# Shaping a minibinder against adenylate kinase

The target is adenylate kinase from Planctomycetales: MRLVLVGPPGAGKGTQSEWIADRLSIPHLSTGEMLRIAVSEGTELGKLVGERLARGELVPDPLVVDLVDERLKQPDCVGGFLLDGFPRTVEQAKMLHAILEKRKLKLDLVLQIIVDAKVLTERLLHRGRVDDTVETIENRFWVYQTETMTLLEFYREQQILRTIDGDGTRDEIANRIRSTISNFSSTNIN

The starting design is a 65-residue minibinder: MTIEEFIIALLSGEKSADELIEIARKQGRDKLAEGIYLYDLFPDTPVGMRALAEGVKLQEEAEAQ

A model of the two together, with the target as the first chain:
């Protein structure tokens, strides 16, 4: 099964991603982790990303997509994967589609974890960083949501988007995800 | 620390964002510190990456004056 997980930091994505990947026996592919490894190992891609950001330049979509494409070629991805933090834009989503289509594969499901701005703000404030303010956190969250909305509509039009209420305990959220995956498999098998 | 060393340490996870913010502020690099702070609120997102890149750009411009 080939899944994408969408949600802001602080939504519980990490814990849920590990549980989902383990239950489905598929690798959890975090683009943040892939970038971290590429930079720390000094690969060609890691060097290019670091050099561009050190000059105040943005990392272009093709570079991020190449990182993901190389990871998806590994043998442990044959049975599926859970992508976390990618795609982040419609352009990246189209490039992911092209990568999968070349292999006669399709993305099966996109899971969106929804978190209320107040809940997310409280979680981030609890880490106690001196500079944190409600205004800064909520403004950055609004920008994140606004930019993510076009990606989510792209997947909604393909009828593979499912939303998960991220309010509640870890177990409550896990149960919602479990039910959603089970219902999707029942309706879309074959 | 150079700006590049900050970026490598941040992206590789060698140092935490909190450590790097403190180091940058002690060097008087407030634009870089703000960029790292805003990145770490929403890491690995377009909004976070733009904040980091802009903090670097502003810091380099300030140091070139």

The structures and binding effects described here all come from computation, and none has been measured.

The site mixes hydrophobic patches with many arginines. On one side, target L53, A54, G56 and L58 meet the binder's first and fourth helices. On the other, target R127 and R129 face helix 3. The binder loop between helices 3 and 4 reaches target P9, R88 and a helix bearing R140, F141 and Y144.

## Step 1: positions 12 and 56

The variant with S to E at position 12 and V to Q at position 56 is predicted to bind far worse than the starting design, which remains the parent sequence, meaning the best so far.

Binder S12, in helix 1, only grazes target R36, while binder V56, in helix 4, rests against target A54 and G56. Longer polar side chains may fit poorly here, but the variant cannot be placed reliably on the target, so the cause is uncertain.

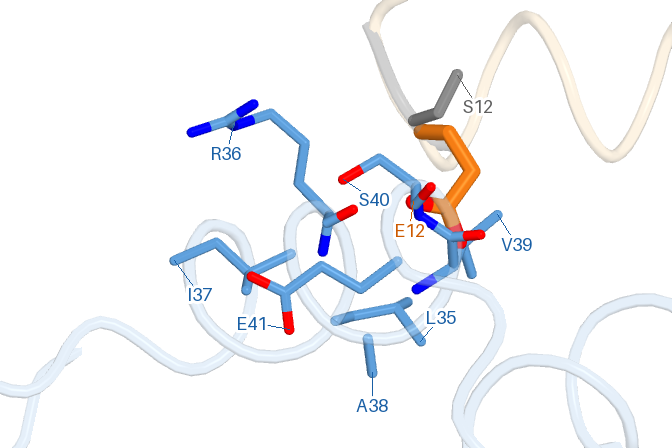
S to E at position 12, overlaid on the parent's pose, with the old side chain gray, the new one orange and target residues, including R36, V39 and S40, blue. Only one of the repeated predictions is pictured each time, with dashes for its possible hydrogen bonds; the text goes by what most predictions agree on, which may be fewer bonds.

## Step 2: positions 11 and 52

Should the binder carry L to A at position 11 and L to I at position 52, its affinity is expected to fall. Neither substitution is kept.

Binder L11 lightly touches target L35 and L53, whereas binder L52 has no consistent partner. Alanine may be too short for that hydrophobic patch, though again there is no trustworthy pose to check.

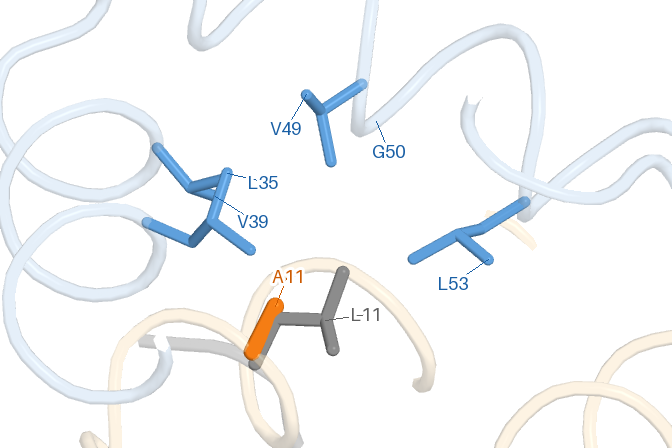
L to A at position 11, with target L35, V39 and L53.

## Step 3: positions 37 and 60

Our calculations indicate that Y to F at position 37 and E to L at position 60 favor complex formation. Both enter the parent sequence.

In helix 3, binder Y37 lies against target R129 and D131 and hydrogen-bonds to the D131 backbone. Without the hydroxyl, the ring settles against target G128 and I137. In helix 4, binder E60 only skims target A54 and R55, while leucine packs against R55, plausibly along its aliphatic stem. Binder I7, L38 and L41 also gain contacts, although F42 loses target L120. Broader packing seems to outweigh the lost hydrogen bond, but neither substitution can claim the gain alone.

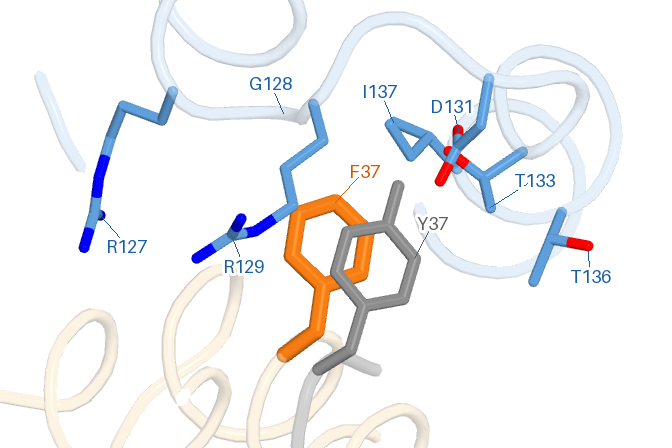
Y to F at position 37, with target G128, R129, D131 and I137.

## Step 4: positions 43 and 49

Computationally, the binder carrying P to Q at position 43 and M to E at position 49 binds more favorably than the parent sequence. Both are carried forward.

Binder M49, in helix 4, leans on target V59; glutamate instead forms a salt bridge with target R88. In the loop, binder P43 brushes target P9, and glutamine finds no lasting contact. Elsewhere, binder S12 gains a backbone hydrogen bond to target S40, while binder F37, L38 and F42 shed some packing. The charge pair is the likeliest benefit, though removing proline could also relax the loop.

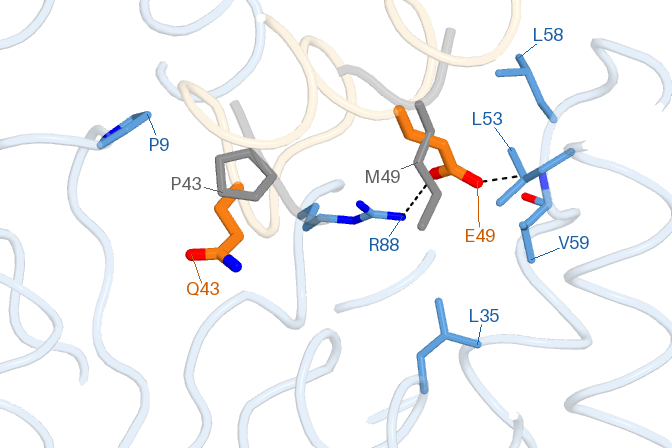
M to E at position 49 and P to Q at position 43, with target P9, V59 and R88.

## Step 5: positions 11 and 37

With L to Q at position 11 and F to Y at position 37, predicted binding is severely impaired. The parent sequence stands.

Binder L11 by now packs against target V39 and L53, where glutamine makes only glancing contacts. Tyrosine recovers its packing against target R129 and D131 and its backbone hydrogen bond, yet that does not rescue the pair. A polar amide probably suits the hydrophobic patch poorly, and the tyrosine may carry its own cost.

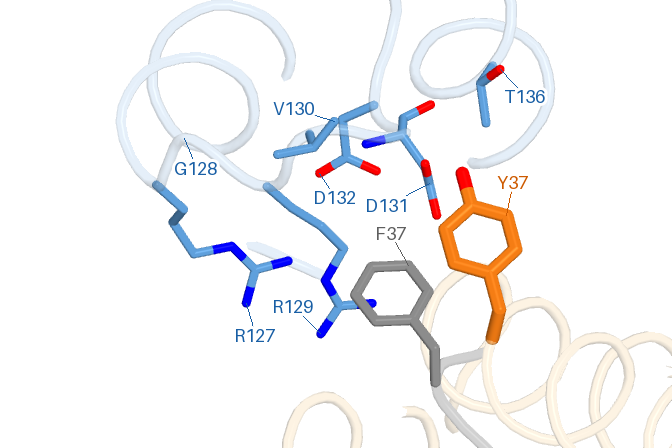
F to Y at position 37, with target G128, R129 and D131.

## Step 6: positions 44 and 57

Given D to H at position 44 and K to N at position 57, the binder is modelled to bind much as before. The pair is not adopted.

Binder D44, in the loop, hydrogen-bonds to target T31 and the G32 backbone, but sits near the like charge of target D84. Histidine simply rests on G32. Asparagine at 57 turns a faint contact with target G56 into packing and a hydrogen bond to its backbone. That gain and the eased repulsion may offset the lost bonds.

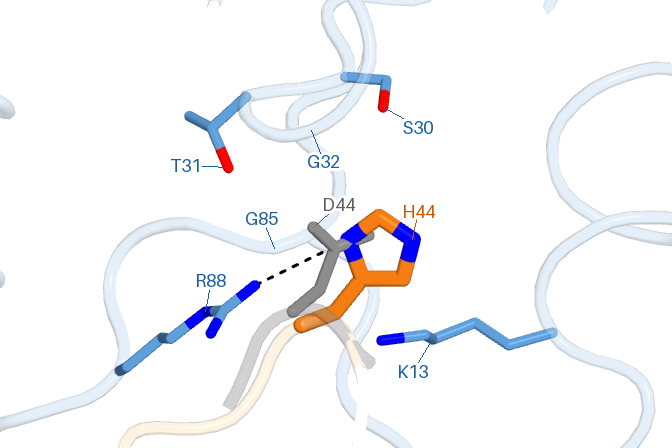
D to H at position 44, with target T31, G32 and R88.

## Step 7: positions 47 and 54

The variant with V to L at position 47 and E to S at position 54 is predicted to bind far worse, and is dropped.

Binder V47, early in helix 4, nestles against target R140, V143 and Y144. Leucine loses Y144 despite being larger, which suggests that shape matters more than bulk here. Serine at 54 also gives up a light contact with target R140, and perhaps some charge attraction.

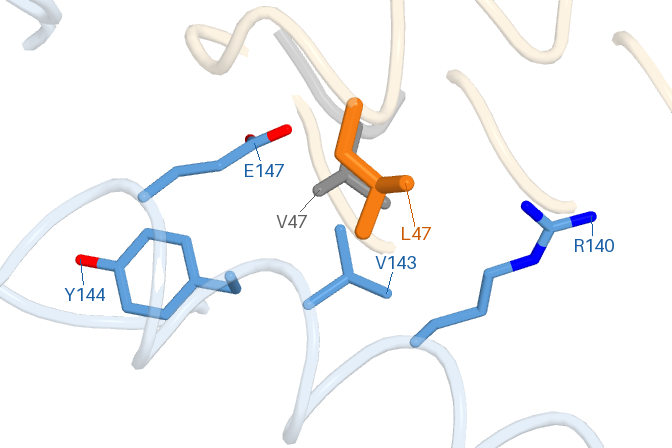
V to L at position 47, with target R140, V143 and Y144.

## Step 8: positions 12 and 50

Should the binder carry S to L at position 12 and R to F at position 50, its computed affinity falls sharply. Both are discarded.

Binder S12 fits against target V39 and S40, and binder R50 lies on target L58 while pairing with E147. Phenylalanine cannot make that salt bridge, and leucine may crowd the target helix. These remain inferences, since the variant has no dependable bound model.

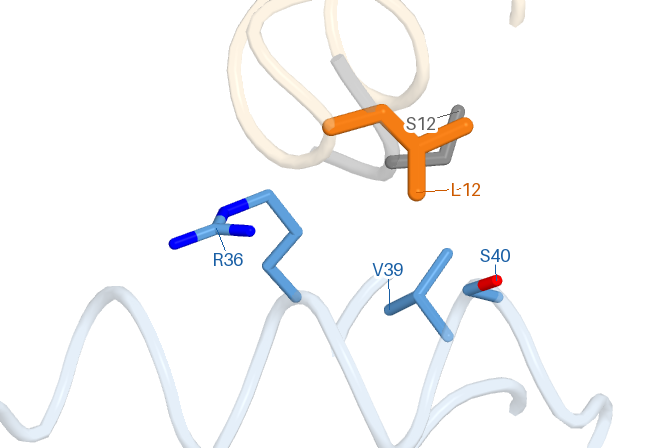
S to L at position 12, with target R36, V39 and S40.

## Step 9: positions 46 and 53

Our calculations indicate that P to L at position 46 and A to V at position 53 favor the complex. This variant becomes the parent sequence.

Both sit in helix 4. Binder A53 reaches only target G56, whereas valine also covers E57 and L58. Leucine at 46 trades proline's packing against target R88 for light touches on R88, T89 and E147. Nearby, binder T45 gains a backbone hydrogen bond to target R88, and binder E49 adds packing against target L53 and L58. Valine plausibly fills a gap, while losing proline may let the helix seat differently.

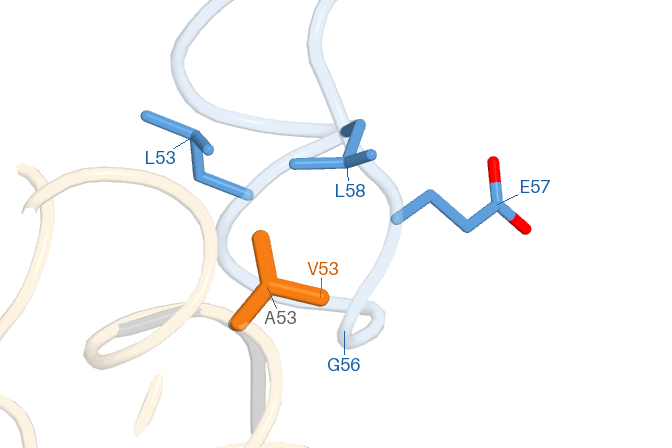
A to V at position 53, with target G56, E57 and L58.

## Step 10: positions 11 and 38

Computationally, the binder with L to S at position 11 and L to A at position 38 binds less favorably than the parent sequence, which is retained.

Binder L11 spans target L35, V39 and L53, but serine keeps only V39. In helix 3, binder L38 lies against target R140, which alanine scarcely reaches. Both remove hydrophobic surface, and either could explain the loss.

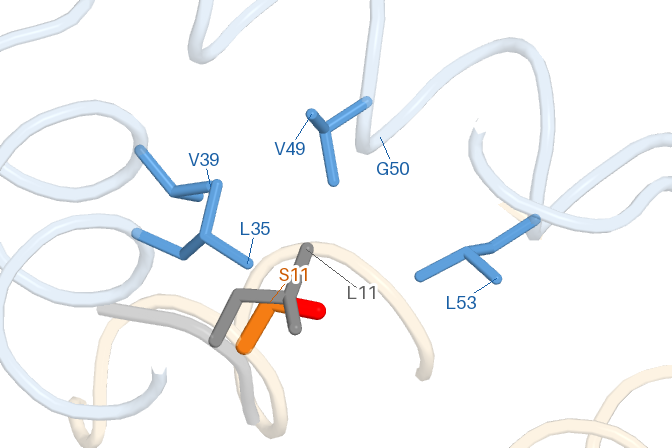
L to S at position 11, with target L35, V39 and L53.

## Step 11: positions 41 and 49

With L to W at position 41 and E to F at position 49, modelled binding is greatly impaired. Neither is kept.

Binder L41, in helix 3, contacts target R127 and I137, and tryptophan adds L120, R123 and L124. Phenylalanine at 49 packs against target L35, L53 and R88, but forfeits the R88 salt bridge and a hydrogen bond to the target V59 backbone. Extra packing apparently cannot replace those polar interactions, and the tryptophan may itself be too bulky.

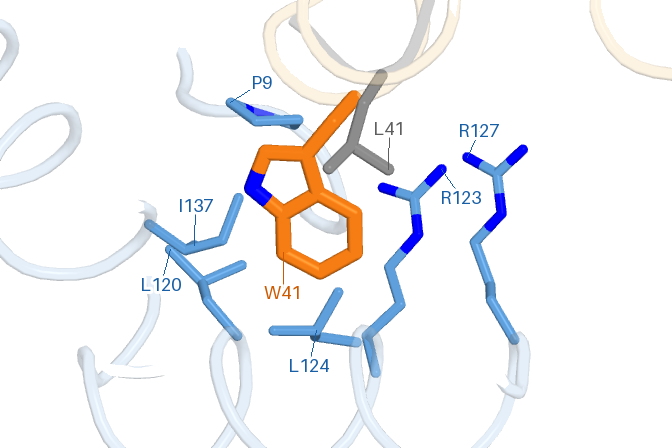
L to W at position 41, with target L120, R123, L124, R127 and I137.

## Step 12: positions 41 and 49

Given L to Q at position 41 and E to D at position 49, the binder is predicted to bind less readily. The parent sequence is unchanged.

Glutamine leaves target R127 and I137 for L124. Aspartate keeps the salt bridge to target R88 but, being a methylene shorter, loses the contacts with L53, L58 and V59, including the backbone hydrogen bond. Charge alone may therefore be insufficient at 49, although the polar residue at 41 could share the blame.

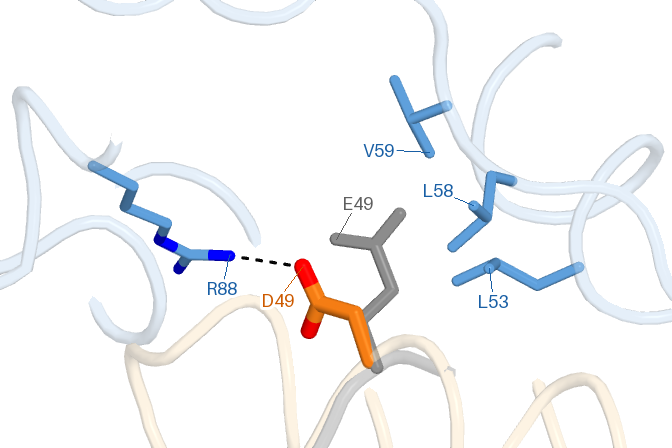
E to D at position 49, with target L53, L58, V59 and R88.

## Step 13: positions 4 and 46

The variant with E to P at position 4 and L to A at position 46 is computed to bind worse, and is set aside.

Proline keeps binder E4's contact with target A54, but may disturb helix 1. Alanine at 46 still grazes target R88 and no longer reaches T89 or E147. Binder S12 also loses its hold on target V39 and S40, hinting at a shifted helix.

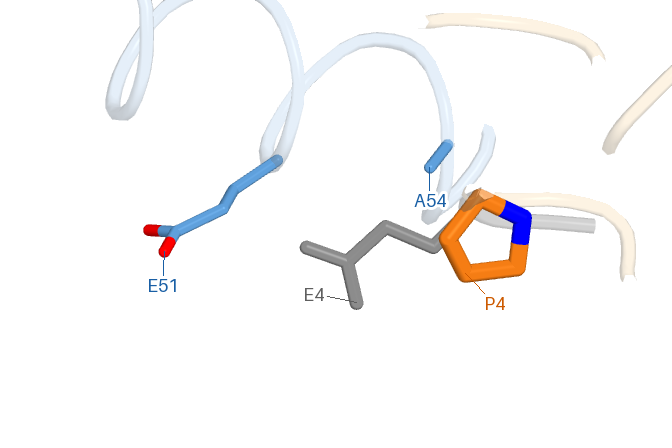
E to P at position 4, with target E51 and A54.

## Step 14: positions 4 and 51

Should the binder carry E to K at position 4 and A to L at position 51, its affinity is expected to drop steeply. Neither goes forward.

Lysine still meets target A54, and leucine, in helix 4, packs against target R140, which alanine only skims. The contacts do not explain so large a loss; charge reversal and crowding are both possible.

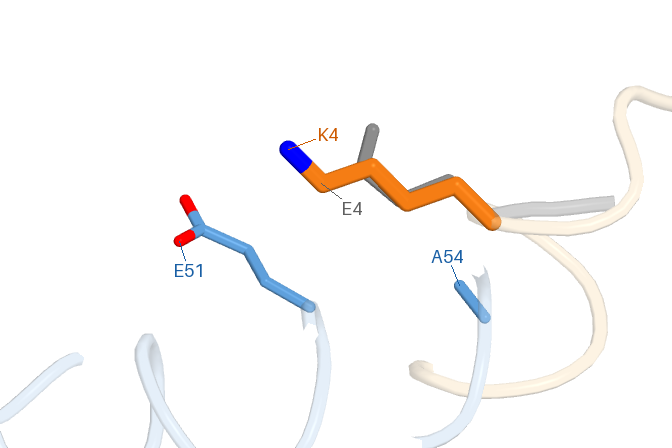
E to K at position 4, with target E51 and A54.

## Step 15: positions 42 and 56

Our calculations indicate that F to W at position 42 and V to T at position 56 are roughly neutral toward complex formation. The parent sequence stays.

Binder F42, in the loop, sits among target P9, R140 and F141. Tryptophan adds L124 and Y144, but binder L41 loses target I137 and binder T45 loses its bond to target R88, perhaps cancelling the gain. Threonine, shaped much like valine, keeps target A54 and G56.

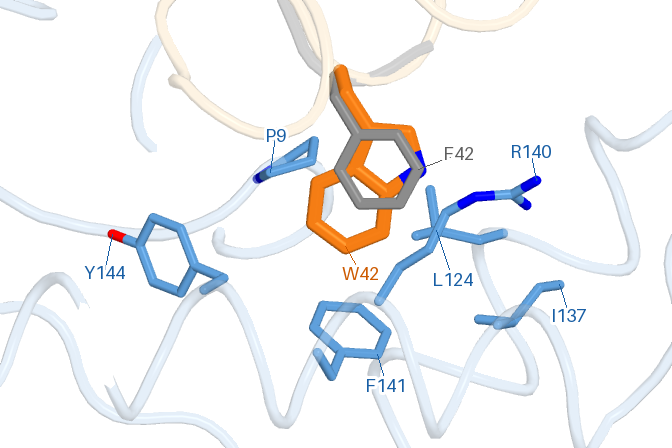
F to W at position 42, with target P9, L124, R140, F141 and Y144.

## Step 16: positions 50 and 56

Computationally, the binder with R to Q at position 50 and V to T at position 56 binds comparably to the parent sequence, and does not replace it.

Glutamine still lies on target L58 and exchanges the salt bridge with E147 for a hydrogen bond. Threonine again preserves valine's contacts. A long hydrogen-bond donor thus seems sufficient at 50, even without a charge.

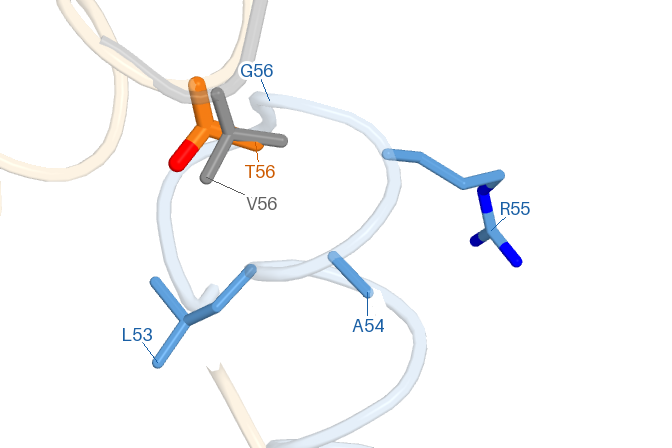
V to T at position 56, with target A54 and G56.

## Step 17: positions 40 and 42

With D to N at position 40 and F to I at position 42, predicted binding is strongly impaired. Both are rejected.

Binder D40, in helix 3, forms a salt bridge with target R127, while neutral asparagine finds no stable partner. Isoleucine at 42 retains target P9 but loses R140 and F141. The missing charge and the missing ring may each contribute.

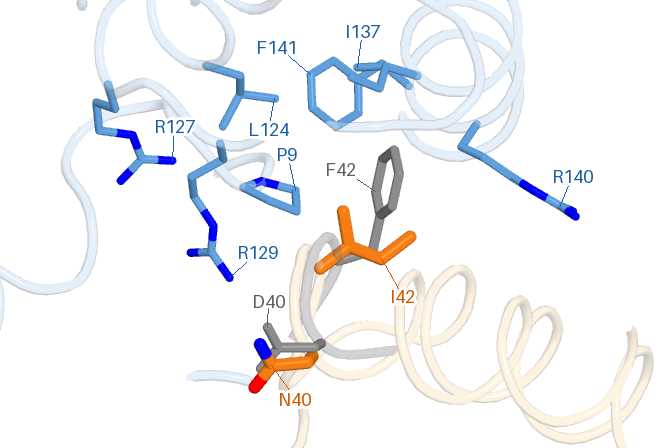
F to I at position 42 and D to N at position 40, with target P9, R127, R140 and F141.

## The resulting design and what the target wants

The best design overall comes from step 9: MTIEEFIIALLSGEKSADELIEIARKQGRDKLAEGIFLYDLFQDTLVGERALVEGVKLQLEAEAQ

It carries F37, Q43, L46, E49, V53 and L60 from steps 3, 4 and 9. It is predicted to bind far better than the start, with a confidently modelled interface.

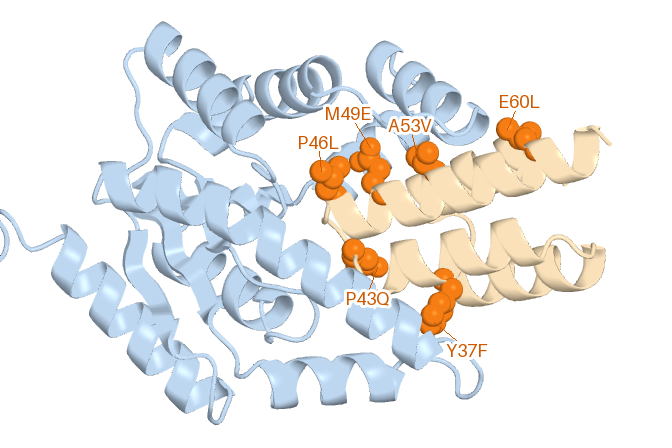
The final complex, with the target pale blue, the binder pale orange and side chains that differ from the start as orange spheres.

Because the substitutions come in pairs, preferences at single positions are inferred. The predictions favor acidic binder residues facing target arginines: D40 for R127, and E49 for R88, with glutamate's length also reaching the target V59 backbone. Binder position 50 accepts arginine or glutamine opposite target E147.

They also favor closely fitted hydrophobic side chains. Binder L11 covers target L35, V39 and L53, while binder V53, V56 and L60 follow target A54 to L58, with threonine tolerated at 56. Across the site, binder F37, L38, L41 and V47 pack against the target's arginine-rich face, and phenylalanine or tryptophan at 42 spans target P9 and F141.

The predictions argue against small or polar residues at binder position 11, large ones at 12, and neutralizing either key acid. Added bulk at 41, 47 or 51 also accompanies large predicted losses, so a side chain that touches more of the target is no guarantee of a better design.